# A nanobody against a Paramecium ACB domain-containing protein

The target is an ACB domain-containing protein from Paramecium: MSTVQERFDLVQKFIKSGNTGGKELDNSQKLQLYALFKQISEGPCKGSAPSKLKVVERAKYDAWKKLGSISKEKAQEQYIKVIEGVWPKWNEKAKL

The starting nanobody, numbered sequentially along its chain, is: QVQLQESGGGLVQSGGSLRLSCAASRNASTSVGSGWYRQAPGNQRELVASINSAGITNYVDSVKGRFTISRDIAENTVYLQMNSLNPEDTAVYYCKGYFYIDGMFFSYWGKGTQVTVSS

Modelled complex:
Amino acid sequence: MSTVQERFDLVQKFIKSGNTGGKELDNSQKLQLYALFKQISEGPCKGSAPSKLKVVERAKYDAWKKLGSISKEKAQEQYIKVIEGVWPKWNEKAKL
Amino acid sequence: QVQLQESGGGLVQSGGSLRLSCAASRNASTSVGSGWYRQAPGNQRELVASINSAGITNYVDSVKGRFTISRDIAENTVYLQMNSLNPEDTAVYYCKGYFYIDGMFFSYWGKGTQVTVSS
């Protein structure tokens, strides 16, 4: 039986292997994964929003802030679901 | 952050060979994948060949058997050996590197190198 933490670790191994078949994430997907990873590693977003003139930094802040107070486990589940939507067979590839 | 630099392009006769190189900056870590793309005038940039960190390669049908992608991990360099070139291979060739650092996906393009195949 695999815990959410164990499945998240396998997803990380899959990504690091580069065994993605050349498929690319779009910017929205990258931003969503960034925000979820920050929630997992650091918890809910804290601090004030960066200037809107810092477009990339503001987008990162807004995406992370939007997650609110979801738990680490829920953030891991959402991260895995994003990866599954792009690479449905990721789990088979992670076991190589 | 990471800079990619292509080299090895030029003018070559039909049937000839060229070897393209794509060097990553000294600040680059091992990528999770790399690819060569090409863009002929009036066309969209298209994938030619890719290689991942496990060494698995993919090729577009039009170059299979003629082109070989490889890499030298110690030198942070990806190669494209192009044999049996024909005029339809004329294009600007770009390398692209894919990176995963601290939960974030990055990709970088090189500046491109011109390959011209004369009849």

All structures and binding effects here are computed predictions, not measurements.

## The three CDR loops

The first design is D102S+G103P, in CDR3. D102 grazes target F37, while G103 brushes target L33, Y34, F37 and Y79. With these mutations in place, the binder is predicted to fall far below the starting design, which remains the template (the best design so far). No reliable placement emerges. Proline may restrict a turn that needs glycine, though the pair does not isolate this.

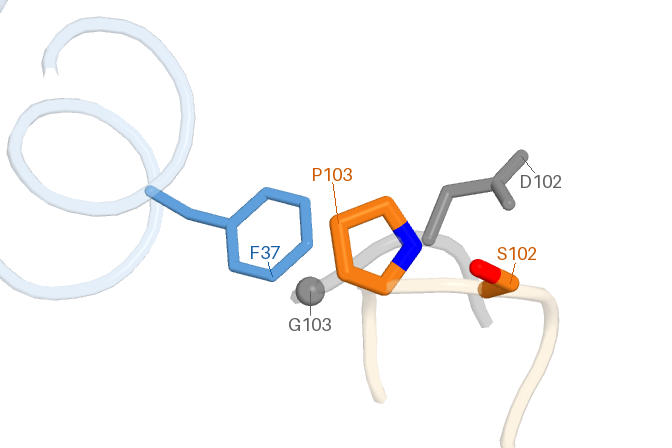
D102S+G103P overlaid on the template's pose near target F37, with old side chains gray, new ones orange and target residues blue. Each close-up shows one of several predicted models, with close polar atoms joined by dashes; only those that persist from model to model count as bonds in the text.

G33Y+F106L changes a CDR1 and a CDR3 residue, neither in steady contact with the target. Its predicted binding surpasses the template's, so both mutations carry forward. Y33 lies against target G22 and hydrogen-bonds to its backbone and to target E24, while L106 makes no lasting contact. The tyrosine is the likelier contributor, but neither mutation is tested alone.

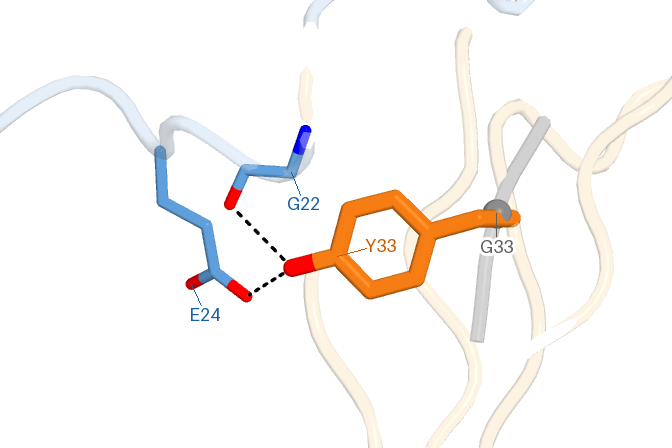
G33Y beside target G22 and E24.

S53D+D102P replaces the CDR2 serine that hydrogen-bonds to the backbone of target K16 and S17, along with the aspartate near target F37. The predicted result is a large loss, with no dependable pose. Aspartate would ordinarily lack serine's hydrogen-bond donor, and proline stiffens CDR3, so either could be responsible.

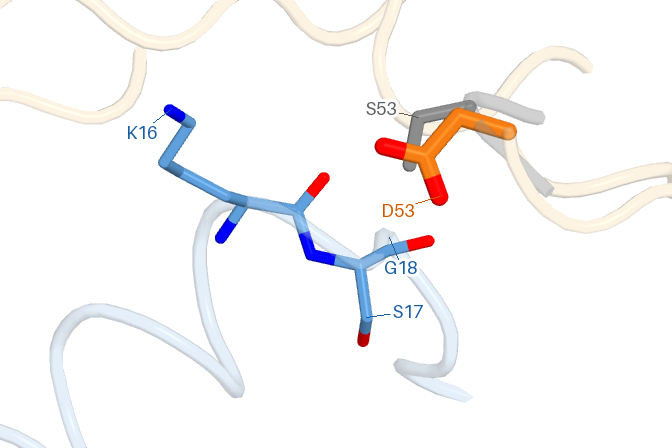
S53D with target K16, S17 and G18.

F105L shrinks a CDR3 side chain resting against target I15, L25 and L33. It is predicted to enhance affinity and joins the template. L105 meets target T20 and W87 instead. Binder V32, Y33 and Y98 gain contacts with target G18, G21 and G22, respectively, while binder Y100 loses its hydrogen bond to target Y79. The smaller side chain may let the binder settle closer to this glycine-rich loop.

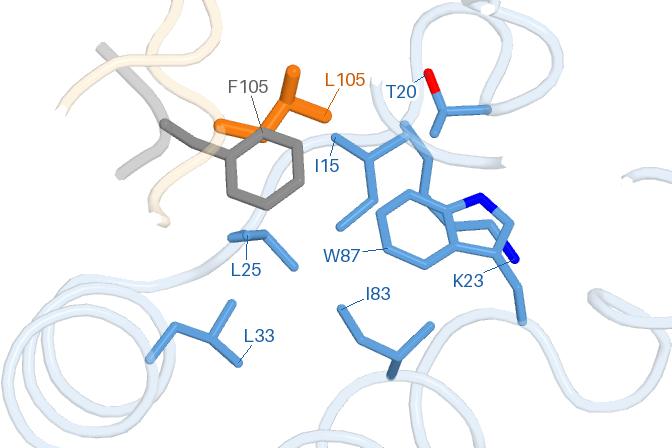
F105L among target I15, T20, L25, L33 and W87.

## The target's glycine-rich loop and neighboring helices

Y33Q removes the ring that now covers target G18, G21 and G22. The model suggests lower affinity, and the template stands. Q33 only skims target G18, and binder N52 loses its packing there. Glycines leave the backbone exposed, which probably suits a flat ring better than a flexible amide.

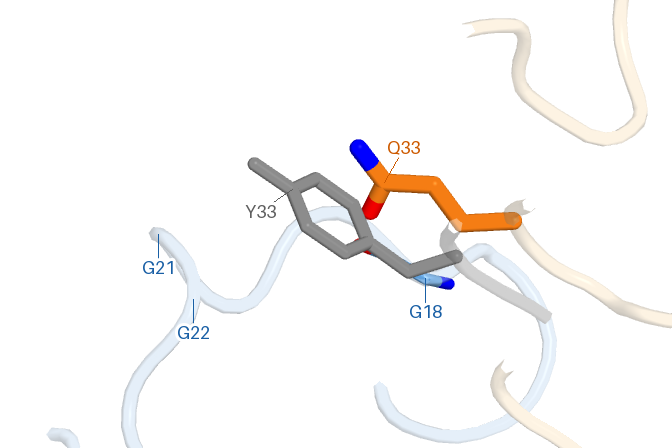
Y33Q over target G18, G21 and G22.

Y100F removes the hydroxyl from a CDR3 tyrosine that hydrogen-bonds to target Q12 and leans on target I15 and K16. The complex is predicted to bind more tightly, making this the template. F100 gives up the hydrogen bond, keeps the packing and adds target F37. The site seems to value a nonpolar ring above a polar bond.

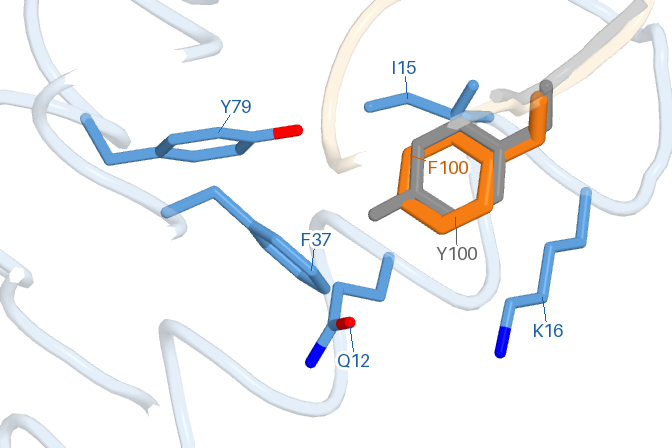
Y100F with target Q12, I15, K16, F37 and Y79.

Y33S puts a small side chain in place of the ring spanning target G18, G21 and G22. With serine there, the binder is expected to underperform the template. Only the G18 contact survives, again suggesting that coverage of the loop matters.

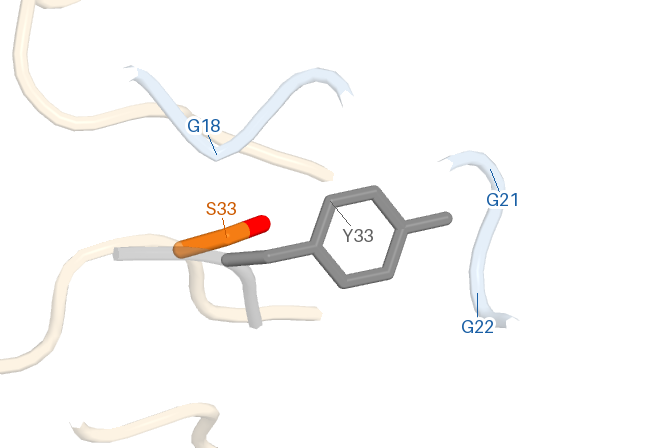
Y33S beside target G18, G21 and G22.

## CDR3 and CDR2 against the helices and loop

M104E alters a CDR3 methionine nestled against target K30 and Y34. Its predicted binding falls far short of the template's, and its position on the target becomes uncertain. A nearby lysine might seem to invite glutamate, but methionine probably uses that lysine's hydrocarbon stem and the tyrosine ring, where a charge would be costly to bury.

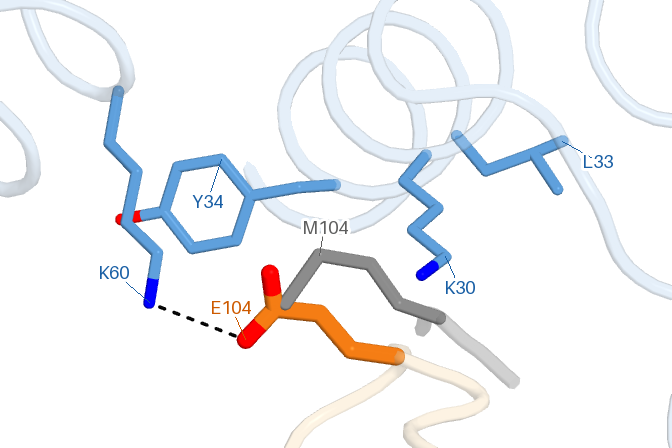
M104E near target K30, L33, Y34 and K60.

K96Y replaces the CDR3 lysine that forms a salt bridge with target E24. The prediction is a large loss relative to the template. Y96 touches target G22 and hydrogen-bonds to its backbone, but the salt bridge disappears, as does binder Y98's bond to that backbone. The new contacts apparently cannot replace the charge pair.

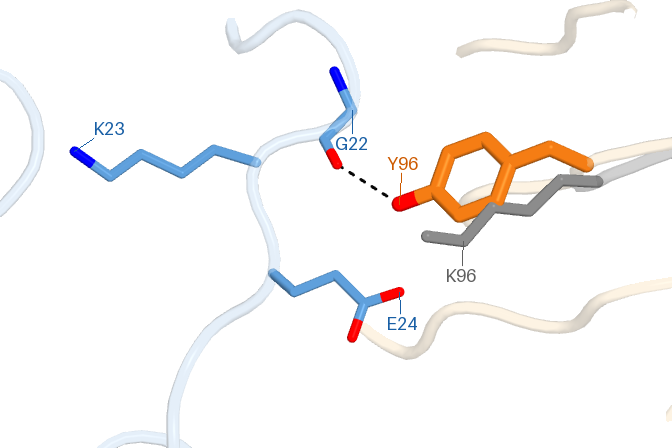
K96Y with target G22, K23 and E24.

D102V+M104Q changes two residues that now both touch target Y34, with M104 also against target K30. The pair is predicted to reduce affinity sharply and yields no trustworthy pose. Glutamine makes position 104 polar and valine may strain the turn, but their effects cannot be separated.

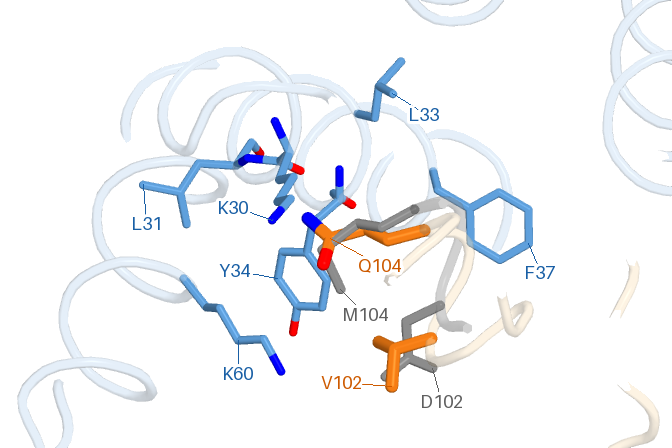
D102V+M104Q overlaid on the template's pose near target K30, Y34 and F37.

F100M swaps out the ring lying against target I15, K16 and F37. The model suggests that this leaves affinity lower than before. M100 retains only target I15, so hydrophobicity alone seems insufficient without the breadth of a ring.

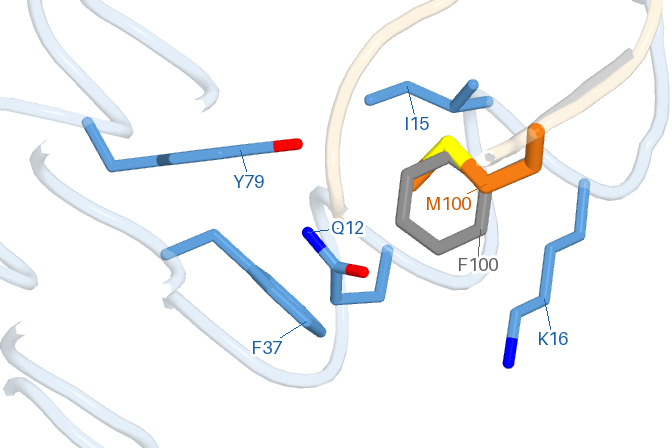
F100M among target I15, K16 and F37.

N52D changes a CDR2 asparagine that touches target G18 and hydrogen-bonds to target N19. The complex is predicted to bind far less tightly, with no well-defined arrangement. The two side chains are nearly the same shape, so the added charge or the missing amide donor is the probable cause.

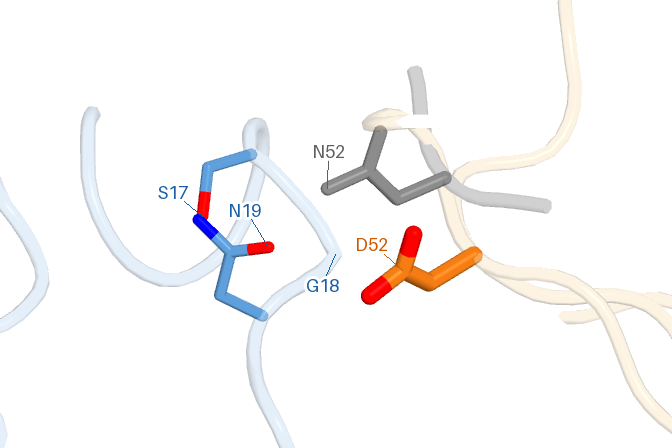
N52D beside target S17, G18 and N19.

## Around target Y34 and the G18–E24 stretch

D102I+M104I replaces both residues against target Y34, including the one that reaches target K30. With two isoleucines, the binder is predicted to trail the template by a wide margin and cannot be placed reliably. Nonpolar character does not seem to be enough, perhaps because side chains branched near the backbone fit this turn poorly.

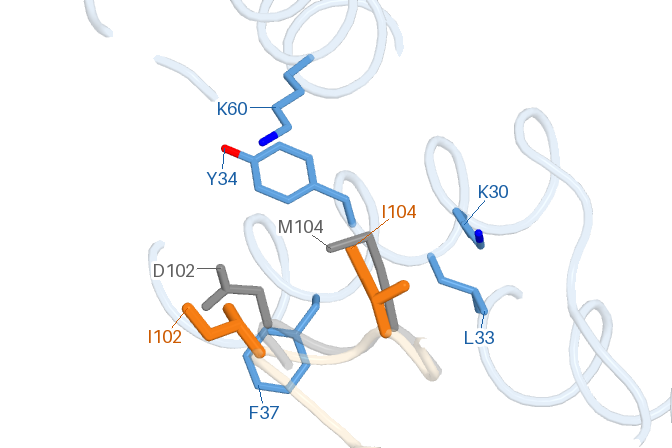
D102I+M104I near target K30, Y34 and F37.

Y33H+N52Y alters the ring over target G18, G21 and G22 and the asparagine contacting target G18 and N19. Predicted binding drops far below the template's. H33 hardly reaches target G18, while Y52 rests there without the hydrogen bond to target N19. Both lost coverage and the lost bond may contribute.

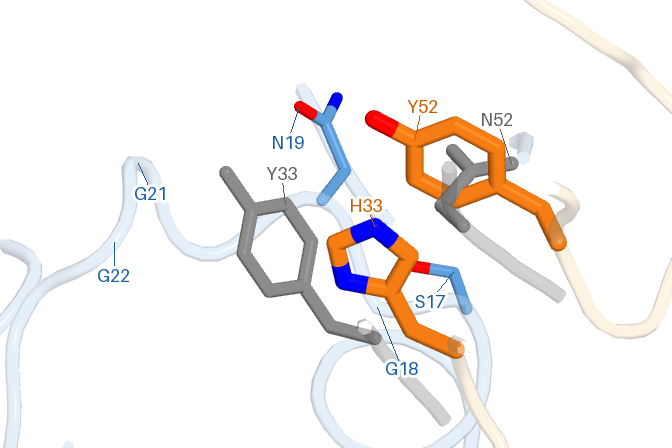
Y33H+N52Y along target G18, N19, G21 and G22.

Y33H+D102L changes the same loop-covering tyrosine, together with the aspartate against target Y34. The computed result is a large loss, with no convincing pose. Both designs containing H33 fare poorly, but each has a second mutation, so histidine's share is unknown.

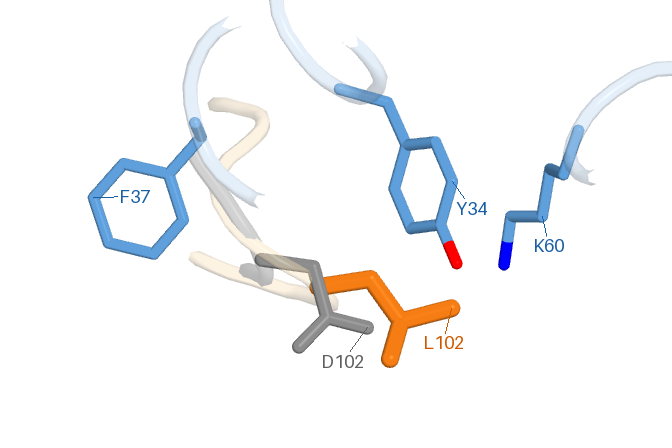
D102L overlaid on the template's pose near target Y34, F37 and K60.

D102S, alone this time, replaces the aspartate touching target Y34. It is predicted to reduce affinity, so the template keeps D102. Serine still touches target Y34, and the contacts do not explain the loss. Aspartate might stabilize the turn or benefit from the charge of nearby target K60.

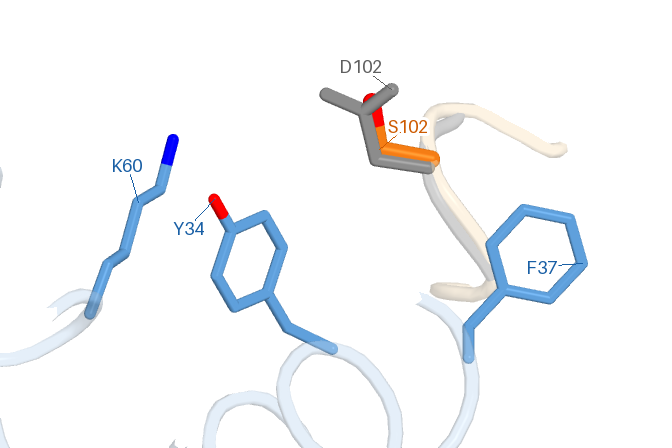
D102S with target Y34, F37 and K60.

Y98W+L105F enlarges two CDR3 residues. Y98 lies on target G22 and hydrogen-bonds to its backbone, while L105 meets target T20 and W87. The model leaves affinity about where it was, and neither mutation is kept. W98 stays on target G22 but bonds to the backbone of target K23, and F105 adds target K23 and L25. Either the extra contact brings little or the mutations offset each other.

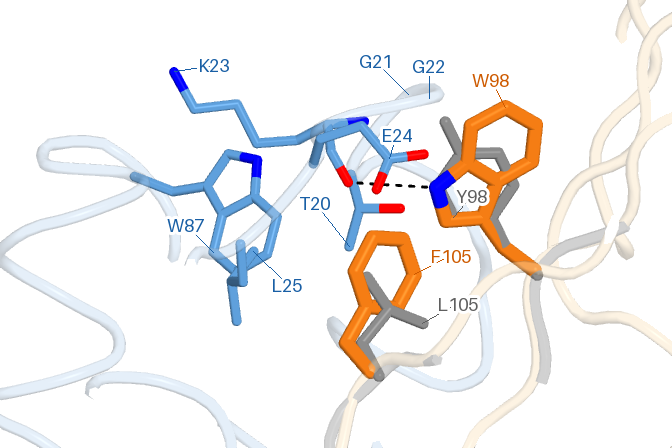
Y98W+L105F with target T20, G22, K23, L25 and W87.

Y98D trades that tyrosine, with its packing and hydrogen bond at target G22, for a short acid. The complex is predicted to bind more tightly, and the mutation is kept. D98 only brushes target T20, G22 and K23, and binder N52 loses its bond to target N19. However, binder K96 now hydrogen-bonds to the target G22 backbone and presses against target E24, while binder L105 exchanges target T20 for L25. Removing the ring may give the lysine room to fit better.

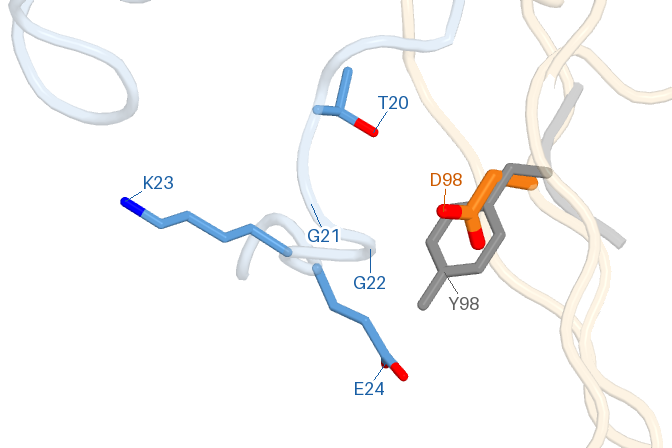
Y98D beside target T20, G22, K23 and E24.

## The whole interface

The best design carries G33Y+Y98D+Y100F+F105L+F106L. It has a confidently modelled interface and far better predicted binding than the start.

Its sequence is: QVQLQESGGGLVQSGGSLRLSCAASRNASTSVYSGWYRQAPGNQRELVASINSAGITNYVDSVKGRFTISRDIAENTVYLQMNSLNPEDTAVYYCKGDFFIDGMLLSYWGKGTQVTVSS

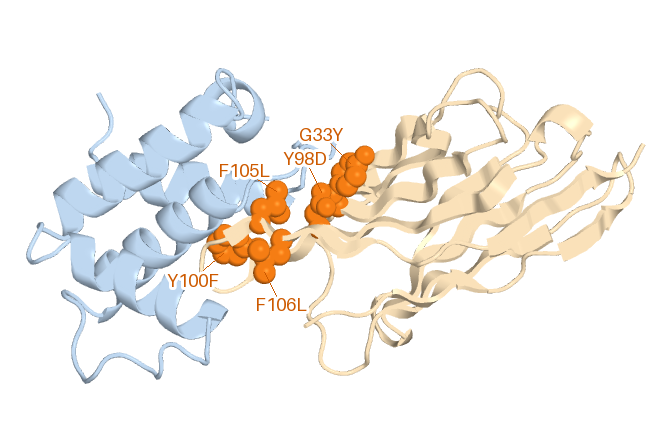
The final complex, with the target pale blue, the binder pale orange and mutated side chains as orange spheres.

Along the target's glycine-rich loop, the predictions favor tyrosine at binder position 33 to cover target G21 and G22, asparagine at 52 beside target G18, and lysine at 96 to pair with target E24. Binder S53 retains its hydrogen bonds to the target backbone. At 98, a short aspartate does better than tyrosine, despite touching less.

The hydrophobic surface favors phenylalanine at binder position 100 against target I15 and K16, methionine at 104 against target K30 and Y34, and leucine at 105 among target I15, L25 and W87. Binder D102 and G103 are best retained, the latter hydrogen-bonding through its backbone to target Y79.

The predictions argue against acids at binder positions 52 and 104, giving up the lysine at 96, and replacing the rings at 33 and 100 with nonaromatic side chains. Prolines and branched hydrophobic residues in the CDR3 turn also look risky, though they appear only in paired mutations.